# Side-chain changes in a nanobody against ribonuclease P protein component 4

The target, ribonuclease P protein component 4 from Methanolacinia: MAPRRNKNTERKIAEERIERLFEAAHTVYEKDPSLSGRYVILAIKIAMKYRVKIPDRYRHSYCRKCFSFFSPGNNTRTRINSGKVTLTCTNCGYIRRYPIKERR

The starting nanobody: EVQLVESGGGLVQAGGSLRLSCVASGIPIDFDFMAWYRQPPGNERDWVATIIISMTQYADSVKGRFTVSRDNAKNTLYLQMNSLEPEDTATYYCWDYDSGIWGQGTLVTVSS

Folding the sequences together gives this model.
């Protein structure tokens, strides 16, 4: 009979899986961008199921629409104008705008 | 301020159906990354379902009975609950991943 898991243990395991998935997405991107995107999707599903944060270093590393992992200079374009950031995914054309300064 | 407001809960007999709604009040949010949770009496909040753009995912205990959907024009997330069982009795919450905001919850009571 498998032992019961508590919520803290489940969250720690989820955090580790998310880290490994983003590392895998980065590693495989150049050889197989489609697989890279699938790793991103799986990491997001895990994060939402266990309510754990995607680490800050990955928050802007993927397209929120097509889930392509972002390789700087290759598949994303960032512009800053009038205190707003415009992020464009060049793979699918998705555009997201947000203020440079976060709300408090 | 953004607030999420659930509605549609109530008392229902086993085998019945309910549809829950989650509406953003104040500044509209996109509903691309949303989840439903439930908290049974005396228990912790448990994951029920997730919607990510058009992809959906369900807890095993509700798969085939519950369906999550979204109407972006109305800023509304839905949870259609069919074939309800007494074990589905809980306060149901919607949750926005980007903001981390919870709704206030809507109580669903399923009697045998």
């Amino acid at each position: 009979m498998a032992p019961r898991r508590n919520k803290n243990t489940e969250r720690k395991i989820a955090e580790e899986r998310i880290e490994r998935l983003f590392e895998a997405a980065h590693t495989v991107y150049e050889k197989d961008p489609s697989l890279s995107g699938r790793y991103v999707i799986l990491a997001i599903k895990i994060a939402m199921k266990y309510r754990v944060k995607i680490p800050d270093r990955y928050r802007h590393s993927y397209c929120r629409k097509c889930f392509s992992f972002f390789s700087p200079g290759n598949n994303t374009r960032t512009r800053i104008n009038s205190g707003k950031v415009t992020l464009t995914c060049t793979n699918c054309g998705y555009i997201r705008r947000y203020p440079i300064k976060e709300r408090r | 301020e953004v607030q999420l407001v659930e509605s549609g809960g109530g008392l229902v007999q086993a085998g019945g159906s309910l549809r829950l709604s989650c509406v953003a009040s104040g500044i509209p949010i996109d509903f691309d990354f949303m989840a439903w949770y439930r908290q049974p009496p005396g228990n912790e909040r448990d994951w029920v379902a997730t919607i990510i753009i058009s992809m959906t995912q369900y807890a095993d205990s509700v798969k085939g009975r519950f369906t999550v959907s979204r109407d972006n024009a109305k800023n509304t997330l839905y949870l259609q609950m069919n074939s309800l069982e007494p074990e589905d009795t809980a306060t149901y919450y919607c949750w926005d991943y980007d903001s981390g905001i919870w709704g206030q919850g809507t109580l669903v009571t399923v009697s045998s």

Residues are numbered sequentially along each chain, without an antibody numbering scheme. All structures, gains and losses described here were computed rather than measured.

The site centred on a target helix carrying I44, K45, A47 and M48, with loop residues R51 to I54, R64, K65 and F67 nearby. It offered hydrophobic surface amid many positive charges. Each round changed the baseline, the best binder so far.

## Round 1: I51T + I52V

In the binder's CDR2, I51 grazed target M48, while I52 packed against target K45, M48 and F67. The variant was predicted to bind far more loosely than the baseline. It had no reliable pose. Valine's shorter reach may have weakened the packing, though the polar threonine could also have contributed.

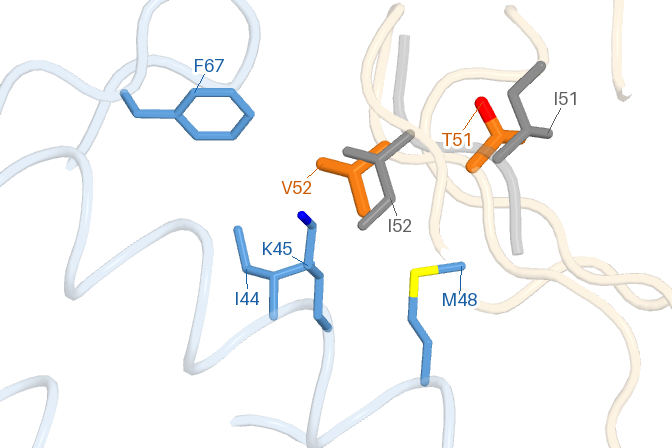
I51T + I52V beside target I44, K45, M48 and F67, with old side chains gray, new ones orange and target residues blue. Only one of the repeated predictions is pictured each time, with dashes for its possible hydrogen bonds; only those that persist from model to model count as bonds in the text.

## Round 2: P28D + F33L

In CDR1, P28 had no lasting target contact, whereas F33 lay against target I44, M48, R64 and F67. All told, the variant was predicted to bind much more weakly. No dependable pose emerged to show which change mattered.

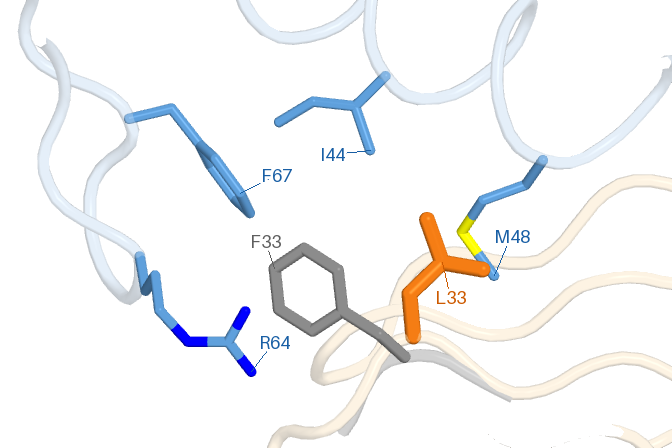
F33L near target I44, M48, R64 and F67, overlaid on the earlier pose.

## Round 3: I52V + D98N

Binder I52 touched target K45, M48 and F67, and D98 in CDR3 formed a salt bridge with target R64. Engineered into the baseline, these changes greatly loosened predicted binding. The pose became uncertain. Asparagine resembles aspartate but lacks its charge, so the pair plausibly cost both attraction and packing.

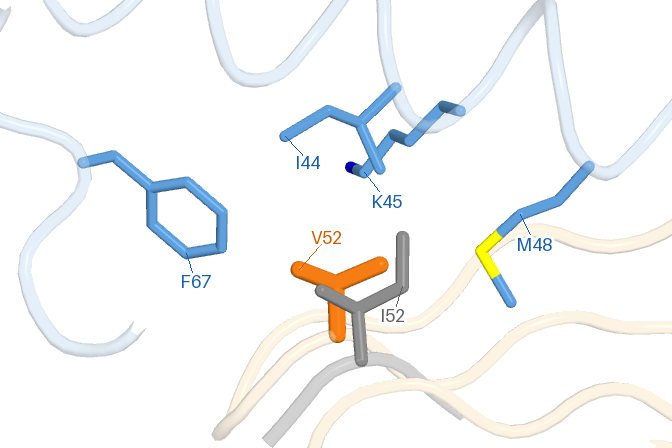
I52V beside target I44, K45, M48 and F67.

## Round 4: Y97P + D98G

Binder Y97 rested on target A47 and M48, next to the D98 salt bridge. The binder bearing both changes fell far short of the baseline in the prediction. It could not be placed confidently. Besides removing the charge, a rigid proline followed by a flexible glycine may have reshaped CDR3.

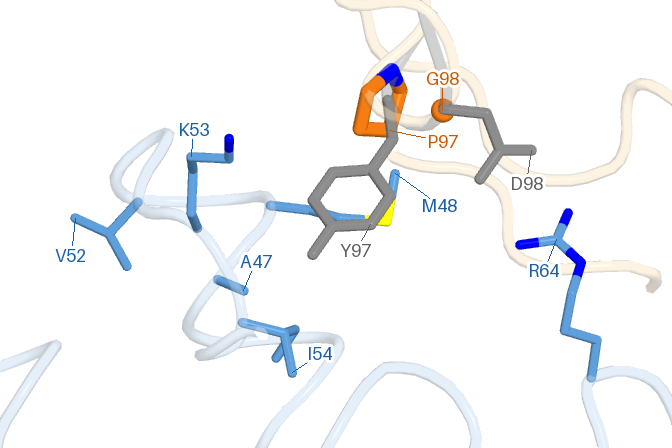
Y97P + D98G near target A47, M48, V52, K53, I54 and R64, overlaid on the earlier pose.

## Round 5: I53M + Y97V

Binder I53 contacted target F67, and Y97 covered target A47 and M48. Against the baseline, the variant lost heavily on predicted affinity. No firm pose was found. Both replacements were hydrophobic, suggesting that hydrophobicity alone was insufficient.

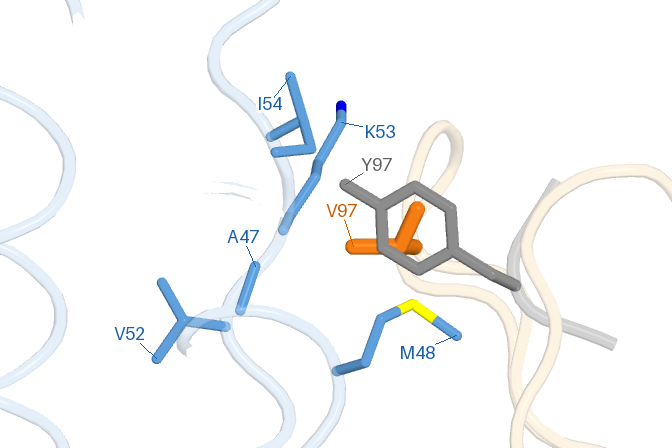
Y97V beside target A47, M48, V52, K53 and I54.

## Round 6: I53P + D98T

The original residues supplied packing on target F67 and the salt bridge to target R64. Predicted binding with this pair worsened sharply. The model settled on no pose. Proline may have distorted CDR2, and threonine could not replace the negative charge.

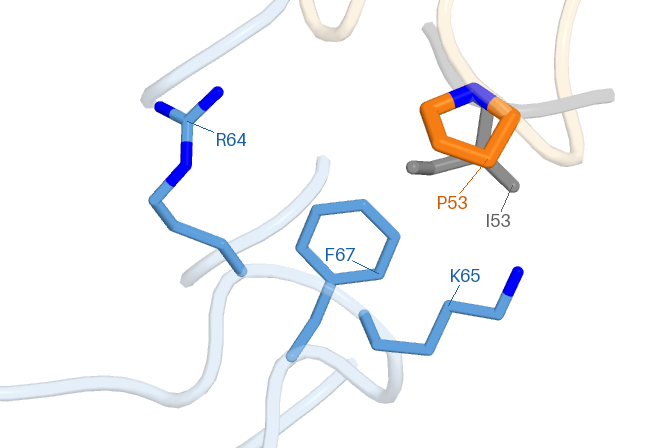
I53P near target R64, K65 and F67, overlaid on the earlier pose.

## Round 7: I53F + Y97V

Binder I53 again started against target F67, and Y97 against target A47 and M48. The variant was predicted to be a looser binder. Its pose was unresolved. The loss was milder than with I53M + Y97V, hinting that phenylalanine suited position 53 better than methionine.

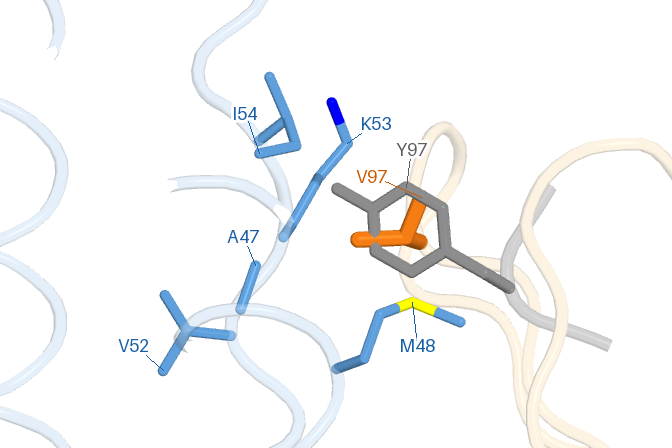
Y97V among target A47, M48, V52, K53 and I54.

## Round 8: F31D + Y97N

Binder F31 in CDR1 had no steady partner, while Y97 packed on target A47 and M48. Overall, the variant was predicted to bind more strongly, and it became the baseline.

The pose shifted. D31 formed a salt bridge with target R96, a hydrogen bond with target Y94 and a backbone hydrogen bond with target R64. N97 hydrogen-bonded to the backbone of target V52 and I54 and packed on target K53. Binder I52 and I53 gained target R64, while F33 exchanged target R64 and F67 for I54. An acid beside arginines and an amide beside accessible backbone probably both helped, though neither was tested alone.

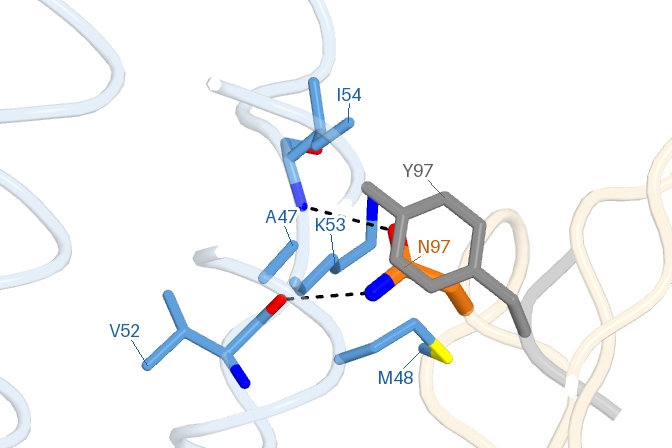
Y97N beside target A47, M48, V52, K53 and I54.

## Round 9: I53L + G100A

Binder I53 now packed on target R64, K65 and Y94, and G100 in CDR3 brushed target K53. Introduced together, the changes weakened predicted binding. A100 packed on target K53, but L53 kept only target K65 and Y94. Leucine's different branching may have cost more than alanine's methyl group added.

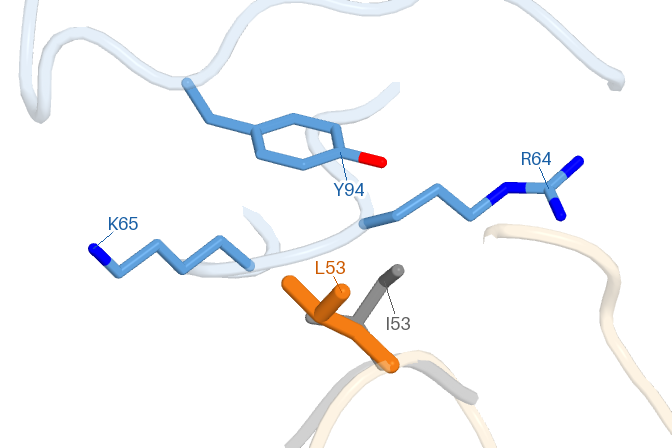
I53L beside target R64, K65 and Y94.

## Round 10: M55Y + W95N

Binder M55 in CDR2 touched target F67, and W95 in CDR3 spanned target M48, R51, V52 and K53. The binder bearing this pair was predicted to underperform the baseline badly. It lacked a trustworthy pose. Asparagine probably could not replace tryptophan's broad surface, and tyrosine may have crowded target F67.

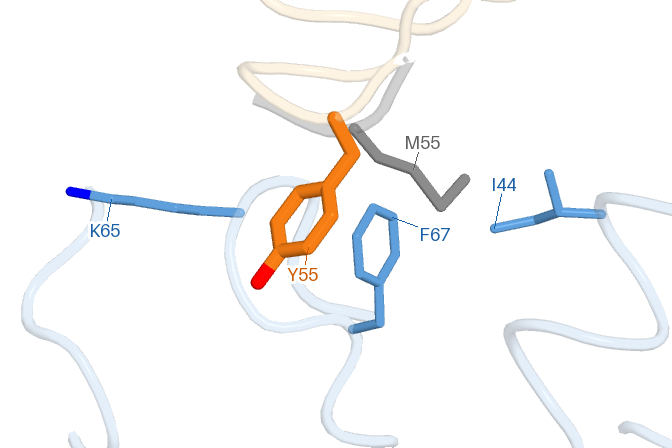
M55Y near target I44, K65 and F67, overlaid on the earlier pose.

## Round 11: D31Y + A35N

Binder D31 engaged target R64, Y94 and R96, while A35 in CDR1 only skimmed target M48. Against the baseline, predicted affinity dropped steeply. No pose was reliable. Tyrosine could not keep the salt bridge, and asparagine may have fitted poorly in alanine's space.

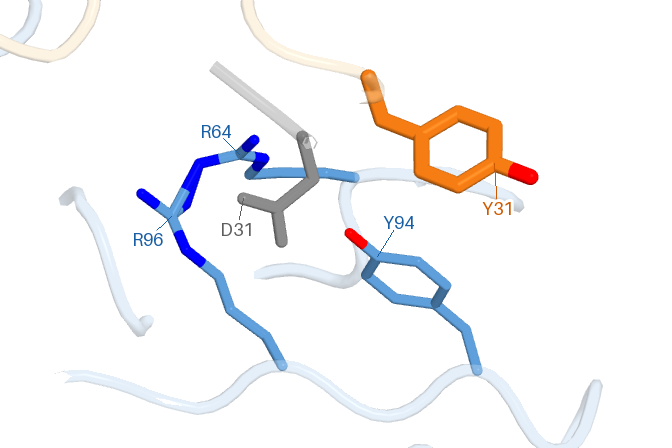
D31Y beside target R64, Y94 and R96.

## Round 12: D31T + D32L

Binder D31 paired with target R96, and its neighbour D32 lightly touched target R64. Modelled binding with these changes became much worse. The pose was again uncertain. Removing adjacent acids probably reduced attraction to this arginine-rich patch.

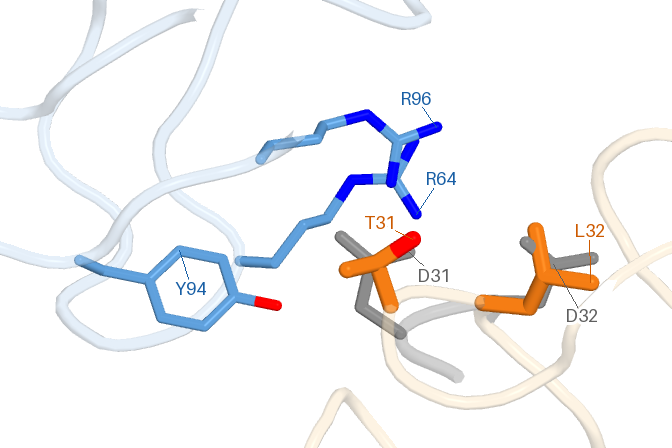
D31T + D32L near target R64, Y94 and R96, overlaid on the earlier pose.

## Round 13: F33L + N97F

Binder F33 packed on target I44, A47, M48 and I54, and N97 bonded to the backbone of target V52 and I54. The variant was expected to bind far more loosely. It yielded no convincing pose. Phenylalanine cannot make the amide's hydrogen bonds, a likely cost, although F33L may have contributed.

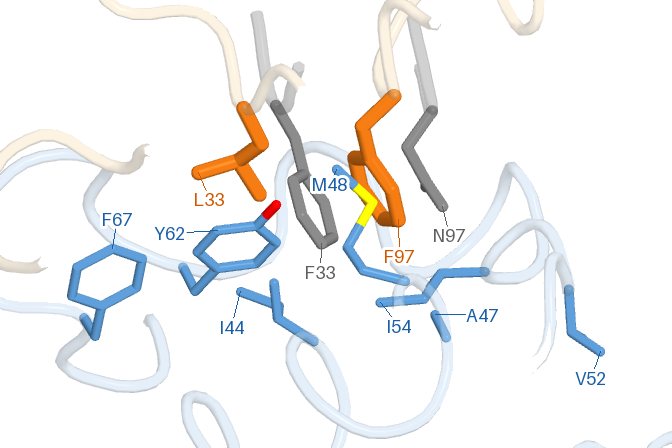
F33L + N97F beside target I44, A47, M48, V52, I54, Y62 and F67.

## Round 14: F33A + S99Y

Binder F33 still covered target I44, A47, M48 and I54, while S99 in CDR3 grazed target K53 and R59. Taken together, the changes were predicted to strengthen binding, and both were kept.

A33 retained only target M48, Y99 remained at the fringe, and binder Q57 gained packing on target K45. These contacts do not readily explain the gain, but the ring at position 33 was evidently dispensable in this design.

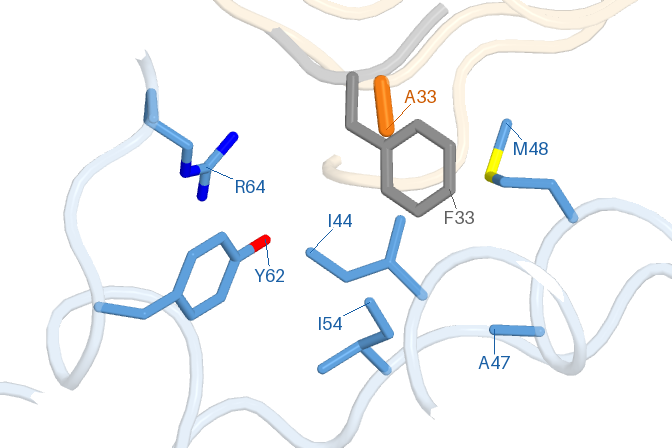
F33A beside target I44, A47, M48, I54, Y62 and R64.

## Round 15: P28D + Q57I

Binder P28 had no persistent contact, and Q57 in CDR2 lay against target K45. Built into the baseline, the pair tightened predicted binding and was carried forward.

D28 just reached target R103, and I57 packed on target K45. Binder R45, W47 and I52 gained packing on target R51, M48 and I44, respectively. Isoleucine may suit the lysine's hydrocarbon stem, while aspartate may complement the target's positive charge.

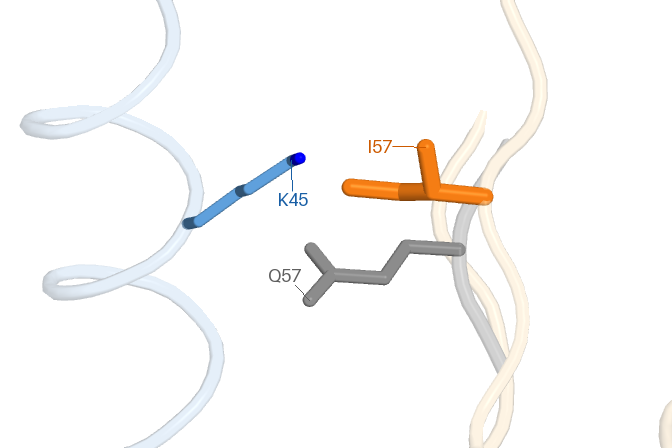
Q57I beside target K45.

## Round 16: I57V + Y99G

Binder I57 packed on target K45, and in this baseline Y99 hydrogen-bonded to target R103. The binder bearing both changes performed far below the baseline in the prediction.

V57 kept its contact, but G99 merely brushed target K53. Other contacts rearranged, with binder W47 leaving target M48 and I52 leaving target I44. Losing tyrosine's hydrogen bond and loosening CDR3 are plausible causes, though valine may share responsibility.

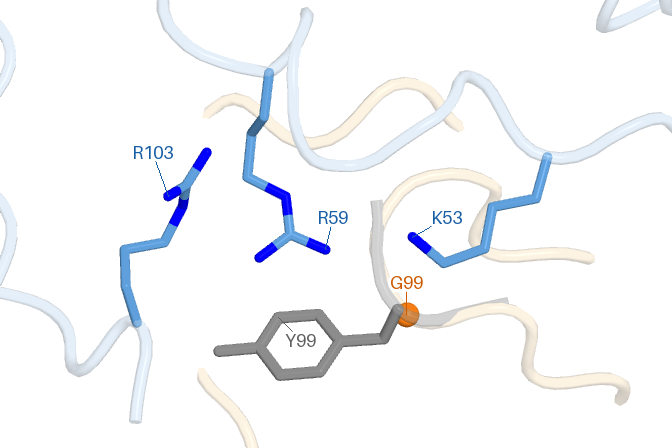
Y99G beside target K53, R59 and R103.

## Round 17: D30E + I52L

Binder D30 in CDR1 had no regular contact, whereas I52 packed on target I44, R64 and F67. Against the baseline, the variant lost substantially on predicted affinity.

E30 also found no partner, and L52 lost target R64. Binder S54 gained target K65, but D31 lost packing on target R64, and W95 on target M48 and R51. Leucine's shape may have unsettled the wider interface.

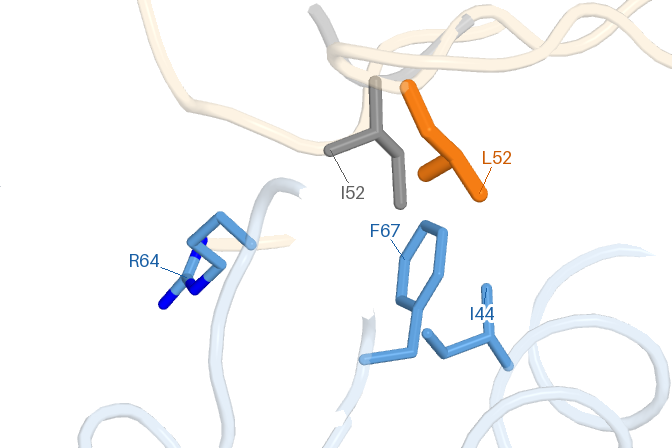
I52L beside target I44, R64 and F67.

## The resulting design

The best design came from round 15 and carried P28D + F31D + F33A + Q57I + Y97N + S99Y. It had a confidently modelled interface and was predicted to bind far better than the start.

Its sequence: EVQLVESGGGLVQAGGSLRLSCVASGIDIDDDAMAWYRQPPGNERDWVATIIISMTIYADSVKGRFTVSRDNAKNTLYLQMNSLEPEDTATYYCWDNDYGIWGQGTLVTVSS

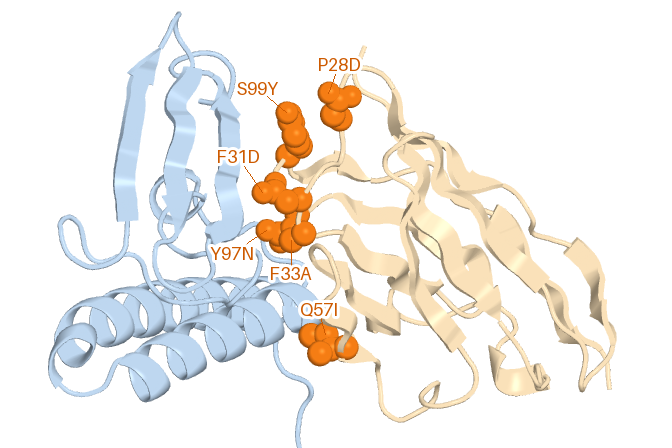
The final complex, with the target pale blue, the binder pale orange and side chains that differ from the start as orange spheres.

## What this target wants

The predictions favor acids facing the target's arginines: binder D31 against R96, and D98 against R59 and R64. They also favor a small amide at binder position 97 for the backbone of target V52 and I54, and tyrosine at 99 within reach of target R103.

For packing, they favor binder I52 against target I44, R64 and F67, I53 against target R64, K65 and Y94, M55 against target F67, and I57 against target K45. Binder W95 covers target M48 and R51 to K53, supported by framework residues Y37, R45, W47 and W102. Alanine can serve at position 33.

Because changes came in pairs, individual effects remain inferences. Still, the predictions argue against neutralizing binder positions 31 or 98, replacing N97 with a hydrophobic residue, shrinking W95 or Y99, or treating valine and leucine as equivalent to isoleucine in CDR2.